The target was a nucleotidyltransferase-like protein from Bacteroidia.

Target sequence: MNKDVLFKEIVNILKKRGVEKAVLFGSFSYGKPNAESDIDLLAIKNIPEEEVRKLRIEIKKDLWVNLKSEKRAFDVIVDSEARMRRRIALGDKFYDEILNKGKILYEQ

Starting nanobody, numbered sequentially along the chain: QLQLVESGGGLVQAGGSMRLSCAASGTDRVVPNGWHRQAPGKQRELVAKIIFSYTYYDDSVKGRFTISRDNTKNTVYLQMNSLKVEDTAVYYCAANELGSVDFAYWGQGTQVTVSS

Co-folded model of the target and the binder:
């Protein structure tokens, strides 16, 4: 699948689930991906913490169903902007790296 | 047609201030969100980046430079204060294309020269 088409479909899937902002990170953003590389996505939606796991599972399922021809794993992080902001303020290097090196897929 | 239009730059005395801007026109799929610089004989380096409301600064410019963005004009700004001779470089606007991973856009660059 052409990369431009692939990432447009990813954006459509995330938007359908009400994801407000999305960032691509990992090797597809700032590395050299190969045929076995995962696609790493940060999906931001303002939802309670107890709903995060359900949304993550739903997004991963939608990605698998709609993009199974890609034969590639998706790593999806789901969080609210408020929780992400708090983690960054407490010194979370993981979120800081994602925002520093990542690429914006979209912002509502 | 996509255009990244950089403005600002020029000659300034040490301790002075300067503001750079970079606007993307012709499409809303390209988002200017960063500034890099390249001094003579050195590699291009990240100076500042803004994603959503989050900002990143190289340690050498923290407290002196401020990146900001006007989404309605699709424009990114770099306010540079307390300029030092070592800030002398060509400054490049960097933009990310929404929904694309292999593609980044660069401005043509603008010279900033800080004299002592």

Every structure and binding outcome described here came from computation rather than experiment.

## Design 1: Y54F

The mutation Y54F, in the binder's CDR2 loop, strengthened predicted binding over the starting design. Both rings lay against target residues E81, M84, R85, I88 and L99, so the contacts did not explain the gain. Possibly this partly nonpolar, helical surface suited a ring without a hydroxyl. The design became the template for further mutation.

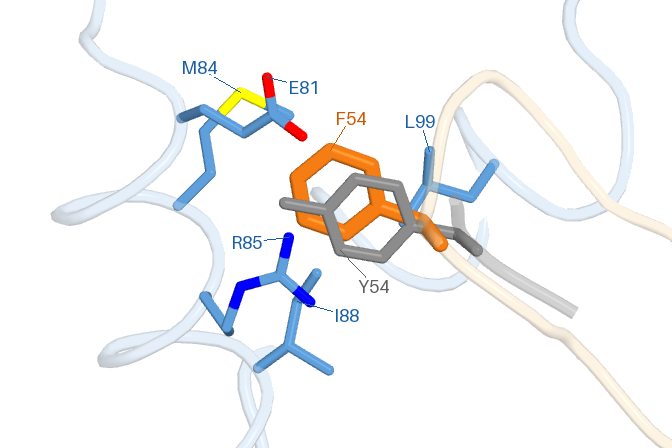
Y54F is shown with the old side chain in gray, the new one in orange, and target residues E81, M84, R85, I88 and L99 in blue. Here and below, any dashes link polar atoms that lie close in one sampled model; the discussion ignores those that don't recur across predictions.

## Design 2: F54Q

With F54Q at the same position, the nanobody was far less likely to bind, by the model. It could not be placed reliably on the target, leaving no new contacts to compare. A flexible, polar amide was presumably a poor substitute for the ring beside target M84, I88 and L99. The template kept F54.

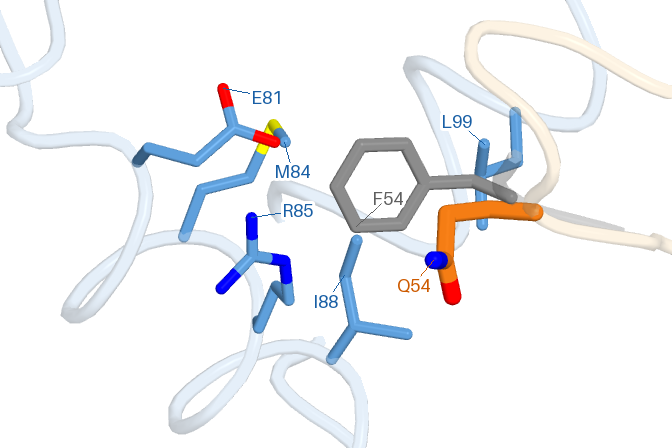
F54Q is shown with target E81, M84, R85, I88 and L99.

## Design 3: N96Q/A104D

The CDR3 pair N96Q/A104D was predicted to be advantageous. Binder Q96 preserved the asparagine's hydrogen bond to the backbone of target I104, and its longer side chain also rested against target K103 and I104. Binder D104 formed a salt bridge with target K103, where alanine had made no lasting contact. Elsewhere, binder Y56 reached target L99, while binder S53 lost a hydrogen bond to target E81. Neither mutation could be credited alone, and both entered the template.

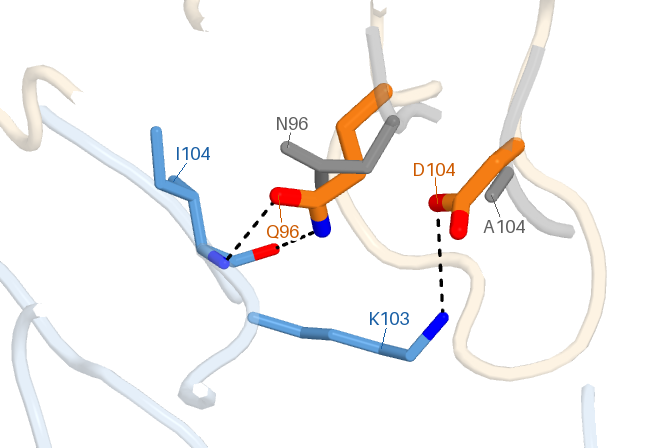
N96Q/A104D is shown with target K103 and I104.

## Design 4: F103S

F103S, also in CDR3, ranked better than the template. Neither phenylalanine nor serine touched the target consistently, but neighboring binder D102 no longer sat close to the like-charged target D4. The smaller residue may have let the loop shift and ease that repulsion. S103 was carried forward.

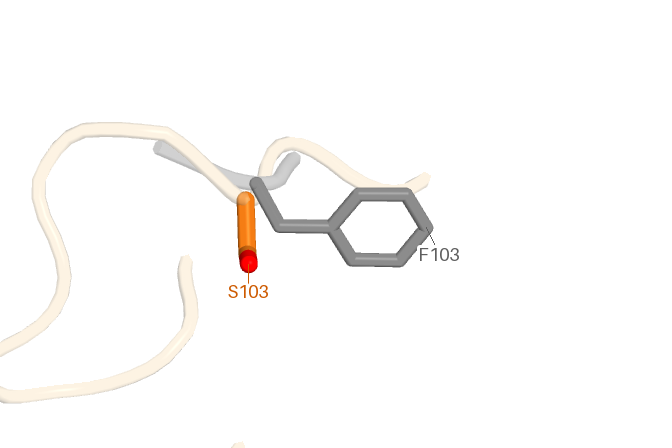
F103S is shown, with no target residue near enough to draw.

## Design 5: F52H

The CDR2 mutation F52H weakened predicted binding. Phenylalanine had covered K21, V23, I44, I104 and E107 on the target's strands, whereas histidine retained only K21 and E107. The smaller, more polar ring thus gave up the hydrophobic partners, a loss that new contacts from binder I51 to target V23 and G102 apparently did not offset. The template kept F52.

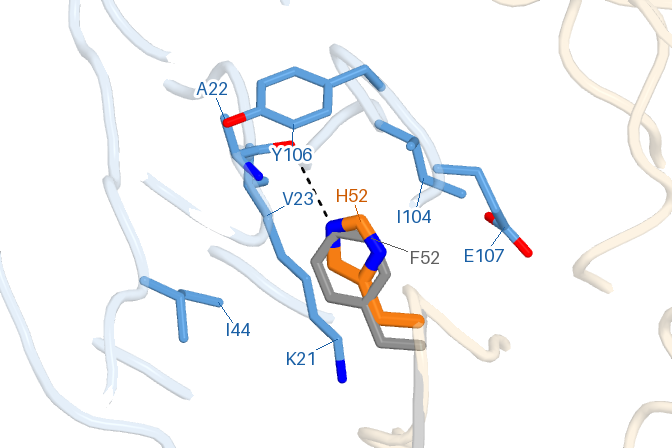
F52H is shown with target residues including K21, V23, I44, I104 and E107.

## Design 6: F52W/Q96F

Combining F52W in CDR2 with Q96F in CDR3 made predicted binding much weaker. Binder W52 gained target M84 and L99 and a hydrogen bond to E107, but left I104. Binder F96 touched target I104, yet its ring could not replace glutamine's hydrogen bond to that backbone. Binder L98 also lost target I104. The missing bond may have mattered, although the mutations were not tested separately. Both were discarded.

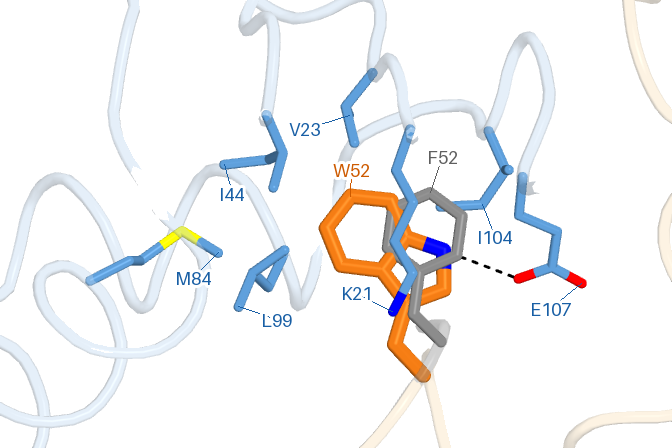
F52W is shown with target K21, V23, I44, M84, L99, I104 and E107.

## Design 7: I51M

I51M, in CDR2, was predicted to be tolerated, with little change in rank. Methionine preserved isoleucine's contacts with target L99 and I104 and added V23 and G102. Its greater reach may have been balanced by the cost of ordering a more flexible side chain. The template retained I51.

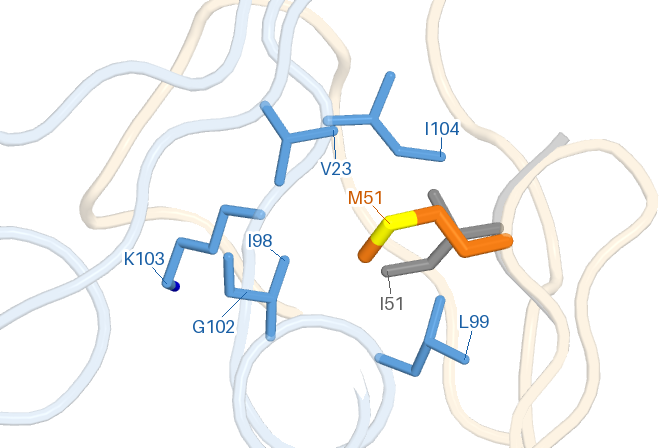
I51M is shown with target residues including V23, L99, G102 and I104.

## Design 8: F54M/Y56Q

The CDR2 pair F54M/Y56Q ranked far worse than the template. Binder M54 kept most of the ring's partners but lost target E81. Binder Q56 hydrogen-bonded to target N100 but gave up tyrosine's contacts with D96 and L99. Hydrogen bonds from binder K49 to target G102 and binder S53 to target R85 also disappeared, although new backbone bonds formed elsewhere. Removing either or both flat rings probably loosened the fit. Neither mutation was kept.

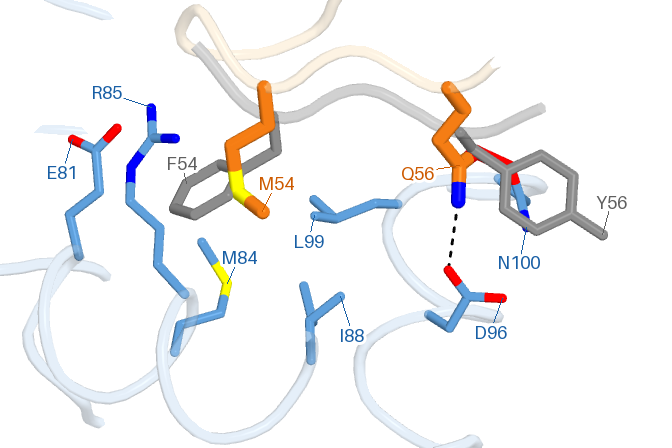
F54M/Y56Q is shown with target E81, M84, R85, I88, D96, L99 and N100.

## Design 9: K49E/Q96N

K49E/Q96N reversed a CDR2 charge and restored the original CDR3 asparagine, and was predicted to be severely damaging. No dependable complex emerged. In the template, binder K49 had hydrogen-bonded to the backbone of target N100 and G102. Glutamate cannot donate such bonds, a plausible cause, though shortening binder Q96 may have contributed. The template was unchanged.

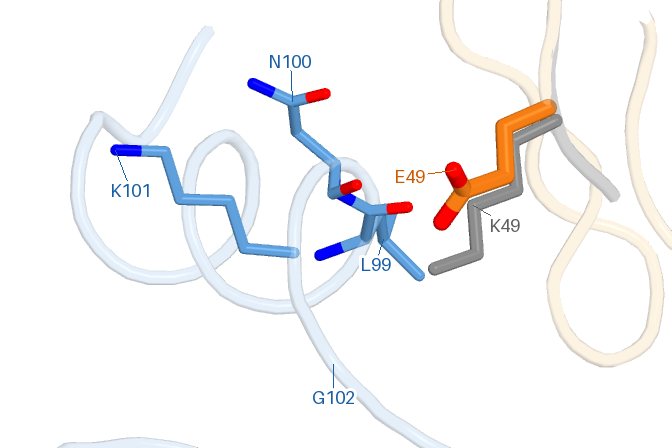
K49E is shown with target L99, N100, K101 and G102.

## Design 10: Q96K/D104E

After Q96K/D104E in CDR3, predicted binding was far weaker. Binder K96 lost the hydrogen bond to target I104 and brought a positive charge near target K103. Binder E104, though still acidic, did not maintain the salt bridge to that lysine. Together they appeared to exchange attraction for repulsion, and both were dropped.

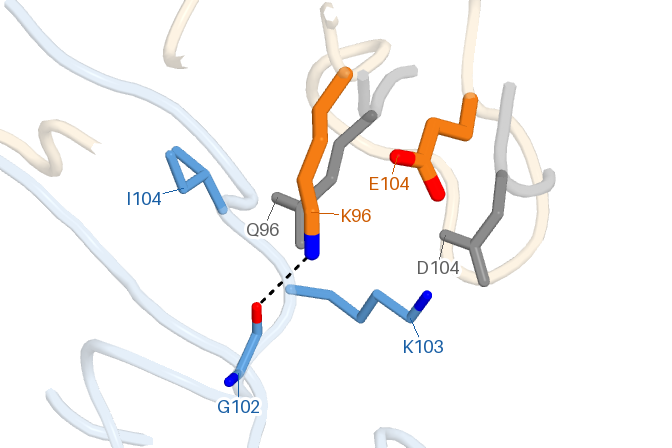
Q96K/D104E is shown with target G102, K103 and I104.

## Design 11: T55S

The CDR2 mutation T55S left predicted binding essentially unchanged. Threonine and serine both merely grazed target L99, suggesting that the deleted methyl group contributed little to the interface. T55 stayed in the template.

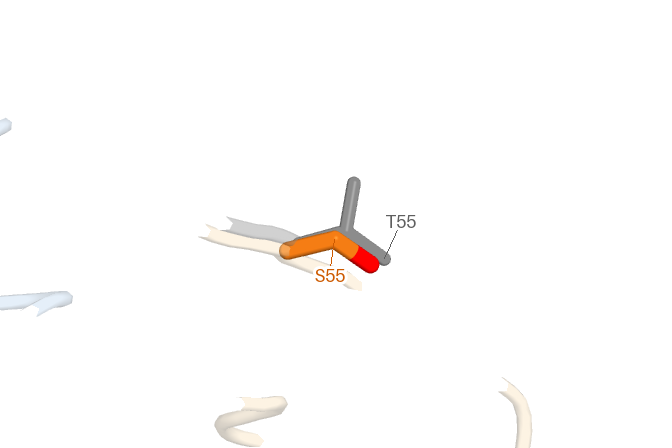
T55S is shown, with no target residue close enough to include.

## Design 12: S53R/F54L

With the adjacent CDR2 mutations S53R/F54L, the model judged the nanobody much less likely to bind. Binder S53 had hydrogen-bonded to target R85, whereas R53 made a backbone hydrogen bond with target E81. Binder L54 touched the same residues as phenylalanine. Arginine may have been unfavorable near the positive R85, or leucine may have filled the site less fully. The pair was rejected.

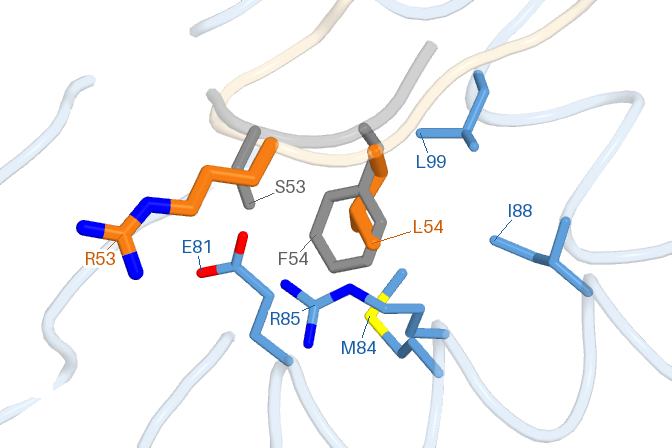
S53R/F54L is shown with target E81, M84, R85, I88 and L99.

## Design 13: V101K

V101K, in CDR3, was predicted to be highly damaging. Valine had nestled against target F7 and L24. Lysine kept these and reached F28, but probably paid a penalty for placing a charge among nonpolar groups. Binder D102 also lost its salt bridge to target K3, and binder Y56 lost target D96 and L99. The template kept V101.

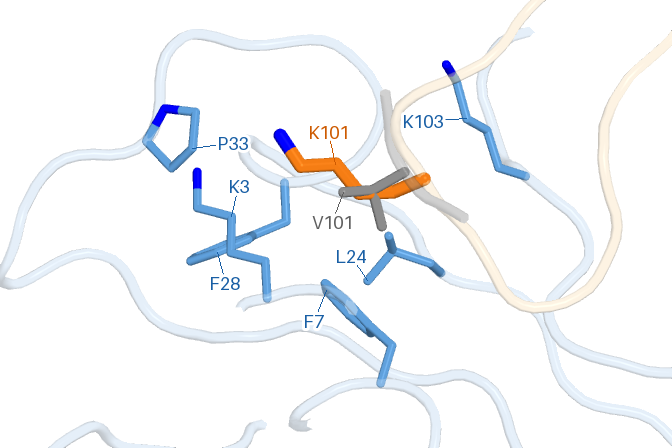
V101K is shown with target residues including K3, F7, L24 and F28.

## Design 14: V101W

V101W ranked about level with the template. Tryptophan retained target F7, left L24 and added K3, F28 and P33. The salt bridge from binder D102 to target K3 disappeared here too, suggesting that its loss alone did not explain the lysine result. This patch seemed to accept bulk more readily than positive charge. The mutation was not adopted.

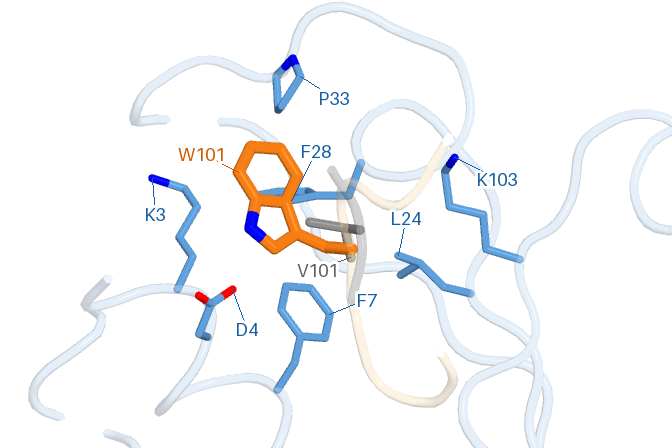
V101W is shown with target residues including K3, F7, L24, F28 and P33.

## Design 15: F52Q

Introducing F52Q into CDR2 made binding far less likely, by the model. No trustworthy bound arrangement was found. As with histidine, a polar side chain probably could not replace phenylalanine against target V23, I44 and I104. F52 remained.

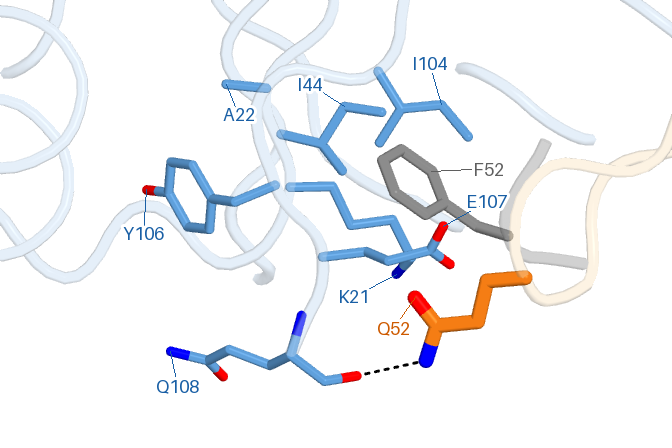
F52Q is shown with target residues including K21, I44, I104 and E107.

## Design 16: F54E

F54E, in CDR2, ranked far worse than the template. Glutamate formed a salt bridge with target R85 and still touched I88 and L99, but lost E81 and M84. Binder S53 lost its hydrogen bond to target R85, and binder F52 left target I44. The new charge pair apparently could not repay the lost packing, and the template stood.

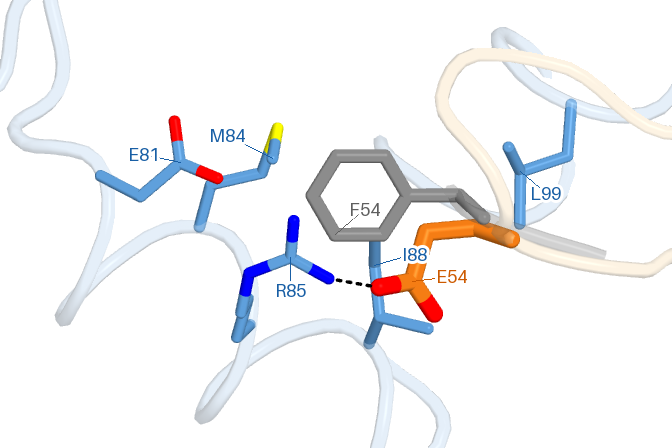
F54E is shown with target E81, M84, R85, I88 and L99.

## What the target wanted

The best was design 4, carrying Y54F/N96Q/F103S/A104D. Its predicted binding was much stronger than that of the starting nanobody, and its interface was modelled with moderate confidence.

Final sequence: QLQLVESGGGLVQAGGSMRLSCAASGTDRVVPNGWHRQAPGKQRELVAKIIFSFTYYDDSVKGRFTISRDNTKNTVYLQMNSLKVEDTAVYYCAAQELGSVDSDYWGQGTQVTVSS

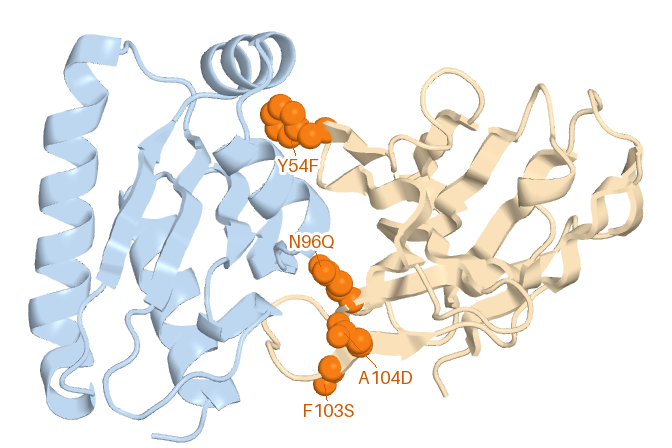
The final complex is shown with the target in pale blue, the binder in pale orange, and the mutated side chains as orange spheres.

In CDR2, the predictions favored phenylalanine at binder position 52, against target V23, I44 and I104, and at 54, against target M84, I88 and L99. Around these rings, the best design retained binder K49 and S53 for hydrogen bonds and Y56 for packing, although those three were changed only in pairs.

In CDR3, the predictions favored binder Q96 and D104 together, supplying an amide for the backbone of target I104 and a short acid for target K103. They also preferred serine to phenylalanine at binder position 103. Binder L98 against target I104, the backbone bond from binder G99 to target L105, and the salt bridge from binder D102 to target K3 completed the interface but were never tested directly.

Binder positions 51 and 101 accepted other hydrophobic residues without gain, and 55 accepted serine. The predictions argued against polar replacements at 52, an amide or acid at 54, positive charge at 101 and, less certainly, positive charge beside target K103.